# Side-chain changes in a minibinder against a Nisaea SCP2 domain-containing protein

The target was an SCP2 domain-containing protein from Nisaea.

Target sequence: MFECLTEAVTARPHLRHIGRYMRSSFLLEVGETLYHVTVENGAVAAVETGPFKMRSWDFAIRAPKEVWEFFWSDAPPPGYQDLFAMTRYRHASLEGNTAPLLHNLRYVKELLALPRTLRQEAGS

Starting binder sequence: SPPYDVNNEESIRDFKGMVGFLMEKYGGSFDKVPANIVQVLKDQFDPEDYEEVLPIVLKRLEEEKNQ

Predicted structure:
Amino acid sequence: MFECLTEAVTARPHLRHIGRYMRSSFLLEVGETLYHVTVENGAVAAVETGPFKMRSWDFAIRAPKEVWEFFWSDAPPPGYQDLFAMTRYRHASLEGNTAPLLHNLRYVKELLALPRTLRQEAGS
Amino acid sequence: SPPYDVNNEESIRDFKGMVGFLMEKYGGSFDKVPANIVQVLKDQFDPEDYEEVLPIVLKRLEEEKNQ
């Protein structure tokens, strides 16, 4: 699901520019699959799949796979269209040091939505 | 320049999302959010716009809590 991030961001200079001041790492949980994402100056330098031993990250976004599939659909149901809608309704959790996320919110939201964007581009 | 515009619905939605999340994380009150995190929120708008929007967003969040 998030294996695409490095190439997708490399192909999108505007997106890399939006996140150009971000240097952070974070965890994405998609059901049983864990992704450790490293961002360096707006580039996704690494996406590594778990399990992990003695790894750290600034923040984590966790949800079941079906929640992410609703989020990535062409027309997400109410409560699944946005990160903070999903956290408010407890479909997802957002944990840890969120300052890098909040500072770069537009960038991170675009990263989370890339699988939807790529599916839409492939289907057109 | 600040990334958010008081006249943009998406900006207001994002800001409300951030405020609501932070209040829940820090015990249900915006007063408990650490100052360095509050500064991140302030930096999303011009200073005058932040002072205008924050009370509106807090009121909306309080109304939603009571539903």
């Amino acid at each position: 699901m998030f294996e695409c991030l490095t190439e997708a961001v490399t192909a999108r200079p505007h997106l890399r520019h939006i996140g150009r001041y971000m240097r952070s790492s974070f965890l994405l949980e998609v059901g049983e699959t864990l992704y450790h994402v490293t961002v360096e100056n707006g580039a996704v330098a690494a996406v590594e799949t778990g399990p992990f031993k003695m790894r750290s990250w600034d923040f984590a976004i966790r949800a079941p796979k079906e929640v992410w599939e609703f989020f990535w659909s062409d027309a997400p149901p109410p409560g699944y269209q946005d990160l903070f809608a999903m956290t408010r309704y407890r479909h997802a959790s957002l944990e840890g040091n969120t300052a890098p996320l909040l500072h770069n919110l537009r960038y991170v939201k675009e990263l989370l939505a890339l699988p939807r964007t790529l599916r839409q581009e492939a289907g057109s | 320049s600040p990334p958010y515009d008081v006249n943009n619905e998406e900006s207001i939605r994002d800001f409300k999302g951030m405020v609501g999340f932070l209040m829940e994380k820090y015990g249900g009150s915006f007063d408990k959010v650490p100052a360095n995190i509050v500064q991140v929120l302030k930096d999303q708008f011009d200073p005058e716009d932040y002072e205008e929007v924050l009370p509106i967003v807090l009121k909306r969040l309080e109304e939603e809590k009571n539903q």

All structures and binding effects described here were predicted by computation, and none was measured.

## Trial 1: F21L

With F21L introduced, the binder's predicted affinity for the target fell sharply, and the starting design remained the baseline. F21, in the binder's first helix, had rested against target residues F84, L94 and T98. With leucine there, no reliable bound arrangement emerged. Leucine is also hydrophobic, so this patch probably depended on the particular size and shape of the phenyl ring.

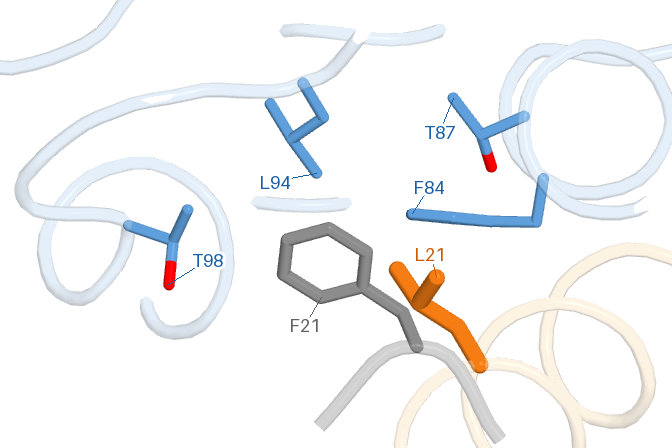
F21L beside target F84, T87, L94 and T98, with the old side chain in gray, the new one in orange and target residues in blue. These views use one predicted model apiece and draw its polar contacts as dashes; the text counts only contacts that most of the models share.

## Trial 2: P2S

The model said P2S left the interface about as strong as before, and the change was not kept. Neither proline nor serine at this binder loop position made lasting contact with the target. Proline restricts the backbone much more than serine does, but that restraint seemed to matter little in this design.

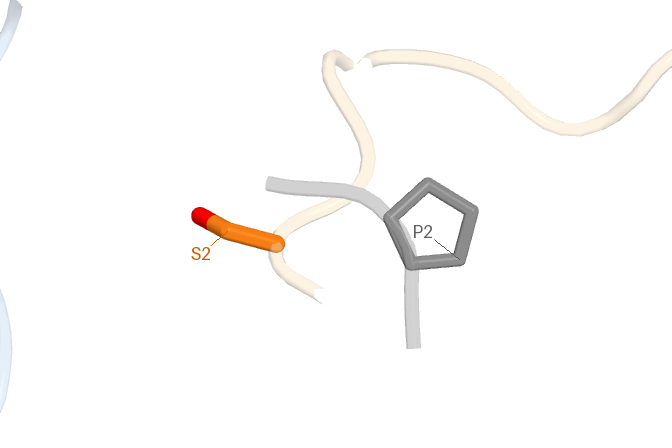
P2S, with the old binder laid onto the new pose and no target residue near enough to draw.

## Trial 3: S1Q and E52K

S1Q and E52K in the binder, compared with the baseline, produced tighter predicted binding, and both were carried forward. Position 1 lay in the binder's N-terminal loop and position 52 in its third helix. Neither engaged the target consistently before or after, so the contacts did not explain the gain. Because the longer polar side chain and the charge reversal arrived together, neither could be credited alone.

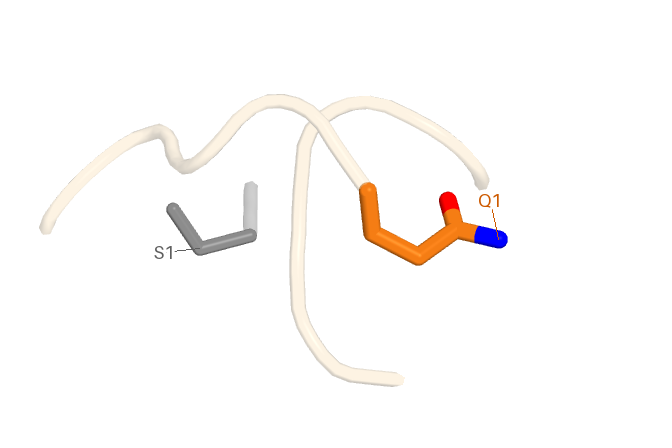
S1Q, with no target residue close enough to be shown.

## Trial 4: D14N and K65I

Bearing D14N and K65I, the binder was predicted to bind far less strongly, and both changes were dropped. D14, in the binder's first helix, had formed a salt bridge with target K109 and leaned on target L105, while lying near the like-charged target D82. Binder K65 had only grazed target R88. The variant could not be placed on the target with confidence.

Asparagine removes any repulsion from D82 but also gives up the salt bridge, which may have been a poor trade. The hydrophobic isoleucine at position 65 could also have contributed.

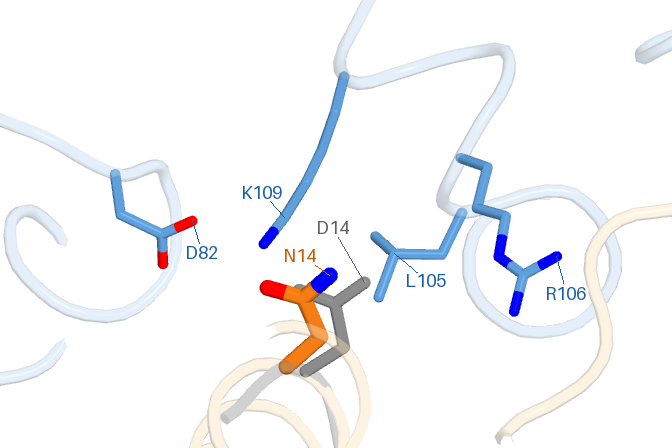
D14N, with the variant laid onto the earlier design's pose, near target D82, L105, R106 and K109.

## Trial 5: V40E

Once V40E was introduced, computed affinity dropped steeply, so valine stayed. From the binder's second helix, V40 had packed against target L102 and H103, whereas the glutamate variant had no dependable pose. A likely reason was the cost of stripping water from a carboxylate to press it against a leucine.

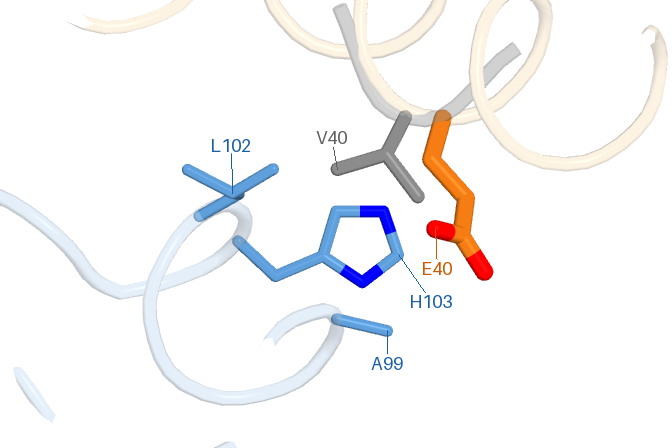
V40E with target A99, L102 and H103.

## Trial 6: M18I

According to the model, M18I greatly weakened the interface, and it was set aside. M18, in the binder's first helix, had nestled against target F84, L102 and L105. With isoleucine, the prediction gave no convincing complex. Methionine is slender and flexible, while isoleucine is shorter and branches near the backbone, so it may have been unable to follow the contours of this hydrophobic surface.

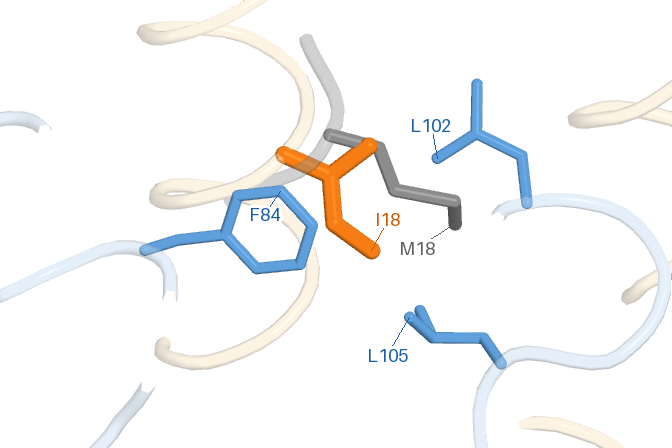
M18I among target F84, L102 and L105.

## Trial 7: Y4F

Against the baseline, Y4F produced looser predicted binding and was not adopted. Y4, in the binder's N-terminal loop, had lain against target R106, but phenylalanine kept no stable contact. The two side chains differ only by a hydroxyl, which suggested that this group helped hold the ring beside the arginine.

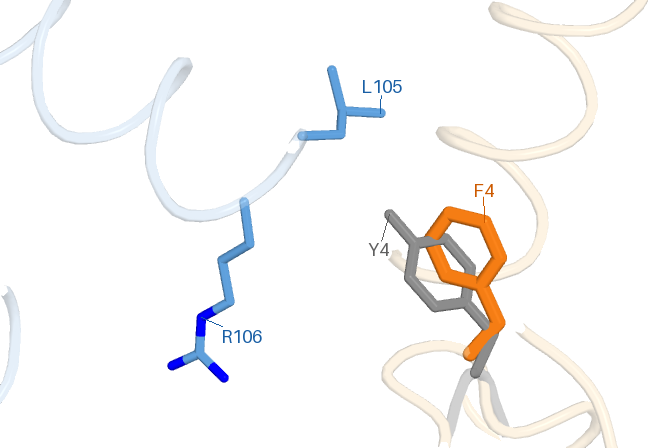
Y4F near target L105 and R106.

## Trial 8: V33I

Carrying V33I, the binder was predicted to bind more strongly, and this design became the baseline. Neither valine nor isoleucine at this binder loop position touched the target steadily. Elsewhere, however, binder Q1 gained a hydrogen bond to the backbone of target H103, and the backbone of binder P2 gained one to target R106. The extra methylene may have adjusted packing within the binder and so influenced the interface indirectly.

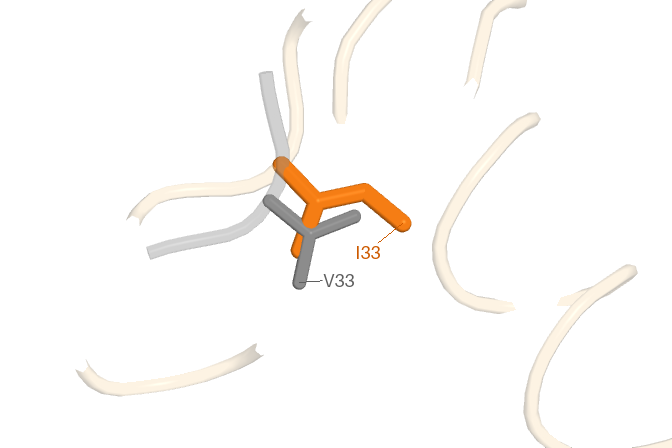
V33I, with no target residue within drawing distance.

## Trial 9: E64N

With E64N in place, predicted affinity held roughly steady, and the baseline kept its glutamate. E64, in the binder's third helix, had lain against target R88 and formed a salt bridge with it, whereas asparagine only brushed that residue. The salt bridge apparently added little net benefit, as often happens when water competes for both charges.

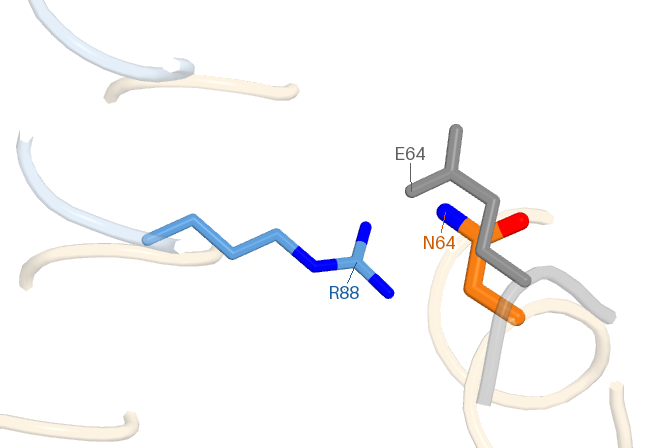
E64N beside target R88.

## Trial 10: P3Q

The model indicated that P3Q severely weakened the interface, so proline was retained. P3, in the binder's N-terminal loop, had made only glancing contact with target R106. Glutamine hydrogen-bonded to the backbone of target L102, H103, L105 and R106 and packed against N104 and R106.

Meanwhile, binder Q1 lost its hydrogen bonds to the backbone of target H103 and R106, along with its packing against N104. The two glutamines appeared to compete for the same stretch of target, and losing proline may also have loosened the loop. New contacts at a changed position have to be weighed against those its neighbors lose.

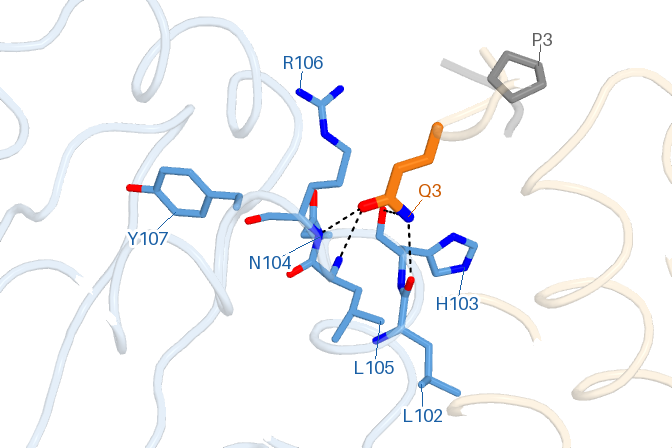
P3Q alongside the target stretch from L102 to Y107.

## Trial 11: N8D and F21W

Relative to the baseline, N8D and F21W gave much looser computed binding, and neither was kept. Binder loop position 8 had no persistent target contact in either form. In the first helix, W21 met the same target residues as F21 had: F84, L94 and T98. Binder Q1, however, lost its hydrogen bonds to the backbone of target H103 and R106 and its packing against R106.

The larger ring may have shifted how the binder sat, consistent with the preference for phenylalanine's shape suggested by F21L. An effect of the new charge at position 8 could not be excluded.

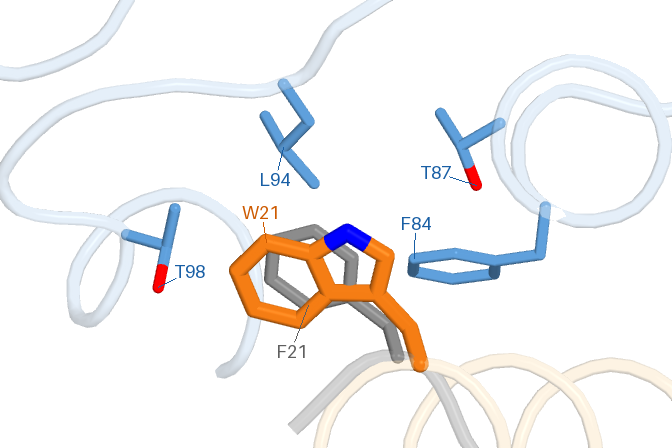
F21W against target F84, T87, L94 and T98.

## Trial 12: L22Y and E24D

Bearing L22Y and E24D in its first helix, the binder bound less strongly in the prediction, and the baseline stood. Y22 preserved leucine's contact with target L102 and added a hydrogen bond to target T98. E24 had formed a salt bridge with target R90, but D24 merely skimmed target R88. Binder K25 and Q44 also lost their hydrogen bonds to the backbone of target G96 and L102, respectively, and binder V40 lost contact with target H103.

Tyrosine's bulk may have disturbed the fit, and aspartate may have been too short to reach R90. The trial did not separate these possibilities.

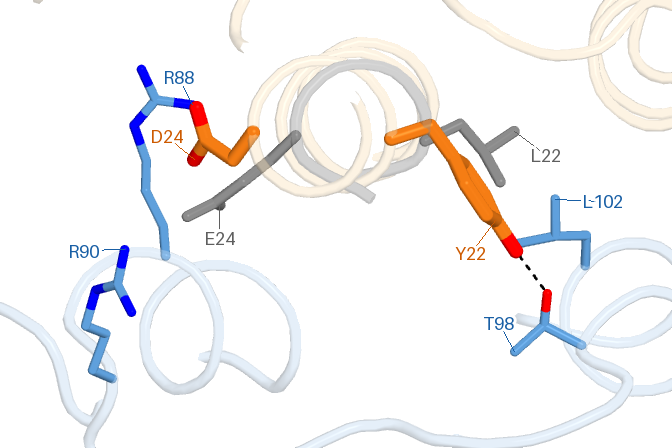
L22Y and E24D with target R88, R90, T98 and L102.

## Trial 13: Q1Y

With Q1Y introduced, modelled affinity fell a long way, and glutamine stayed. At the binder's N-terminus, Q1 had hydrogen-bonded to the backbone of target H103, L105 and R106 and packed against H103, N104 and R106. Tyrosine made only faint contact with target I18, R20, Y21 and R106. Glutamine's flexible side chain ends in an amide that both donates and accepts hydrogen bonds, and a bulky phenol probably could not reproduce that fit to the backbone.

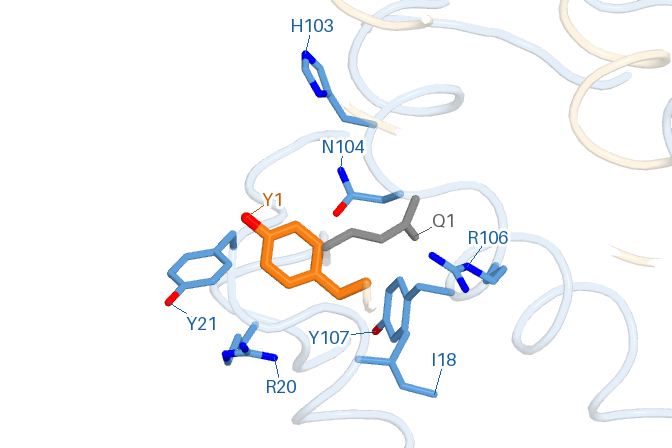
Q1Y with target I18, R20, Y21, H103, N104, R106 and Y107.

## Trial 14: Q1E and M18W

The model said Q1E and M18W together weakened the interface greatly, and both were discarded. Binder Q1 had engaged the backbone of target H103, L105 and R106, while binder M18 had contacted target F84, L102 and L105. No trustworthy pose was found for the variant. Glutamate's charged side chain cannot donate hydrogen bonds, and tryptophan, like isoleucine, lacks methionine's slim flexibility. Either change, or both, could have caused the loss.

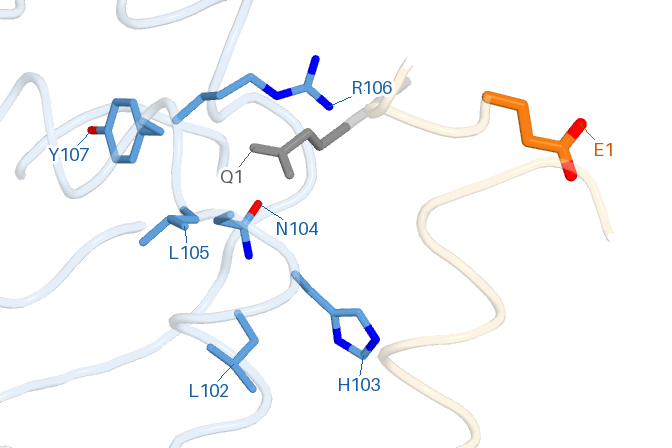
Q1E, with the variant laid onto the earlier design's pose, beside target L102 through Y107.

## Trial 15: D43N

D43N, compared with the baseline, produced far looser predicted binding and was left behind. D43, in the binder's second helix, had only just reached target H103, and asparagine had no regular target contact. So small a difference did not explain so large a loss. The negative charge may have mattered at longer range or within the binder itself.

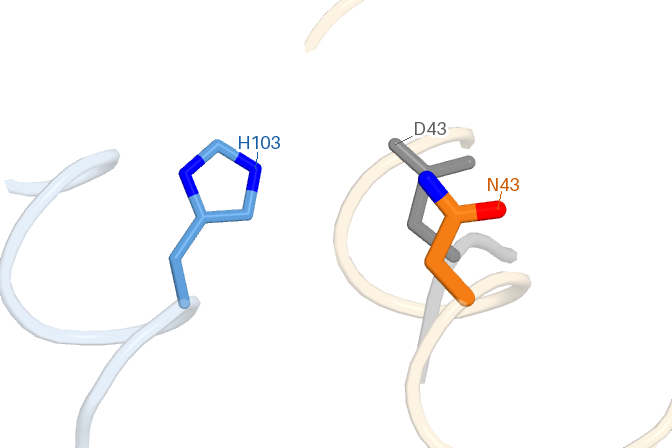
D43N near target H103.

## Trial 16: I37L

Bearing I37L, the binder was predicted to bind more strongly, and the change was kept. I37, in the binder's second helix, had touched target A99 in the starting design but no longer did so steadily in the baseline. Leucine packed against A99. Since the two side chains are isomers, the gain plausibly came from shape, or from leucine's greater preference for helices.

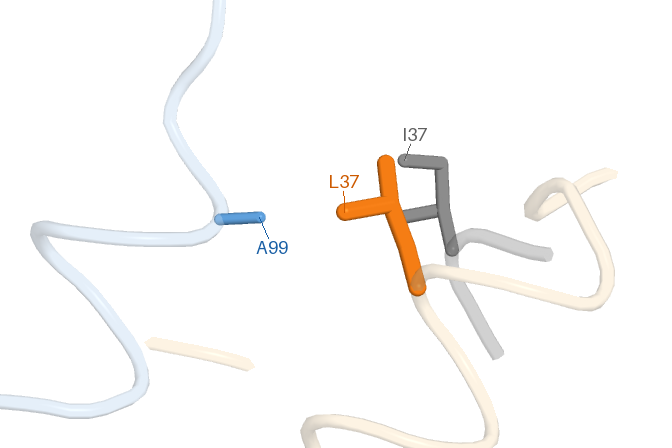
I37L beside target A99.

## The best design

The design from trial 16 was the best overall, combining S1Q, V33I, I37L and E52K. It was predicted to bind far better than the starting design, and its interface was modelled with confidence.

Final binder sequence: QPPYDVNNEESIRDFKGMVGFLMEKYGGSFDKIPANLVQVLKDQFDPEDYEKVLPIVLKRLEEEKNQ

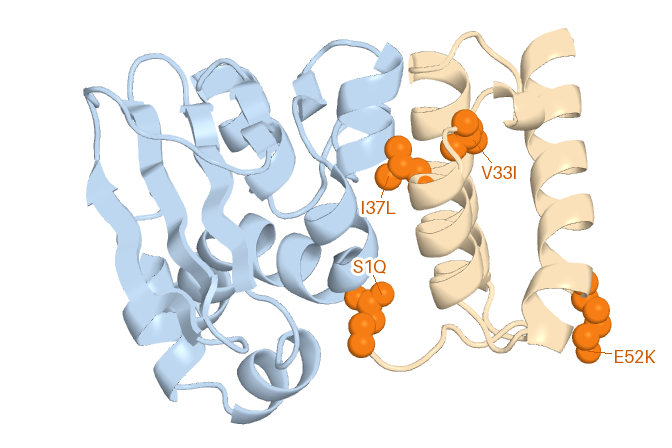
The whole final complex, with the target in pale blue, the binder in pale orange and side chains that differ from the start as orange spheres.

## What this target wants from a binder

The predictions favored a closely fitted hydrophobic center over target F84, L94, T98, A99, L102 and L105. The binder supplied a flexible methionine at 18, a phenyl ring at 21, leucines at 22 and 37, and a small nonpolar valine at 40. At the binder's N-terminus, they favored glutamine at 1 to hydrogen-bond with the target backbone around H103 to R106, proline at 3, and tyrosine at 4 against target R106.

Among the binder's acidic residues, the clearest predicted preference was for D43, which packed against target H103 in the final design. D14 and E24, paired with target K109 and R90, also looked worth keeping, although neither was changed alone. The pairing of binder E64 with target R88 appeared dispensable. Away from the interface, the predictions preferred isoleucine to valine at binder position 33.

They argued against putting a negative charge at binder position 40, reshaping the side chains at 18 or 21, and replacing Q1 or crowding it from position 3. Extra bulk at 18, 21 or 22 also looked unfavorable, though it was only tried alongside other changes.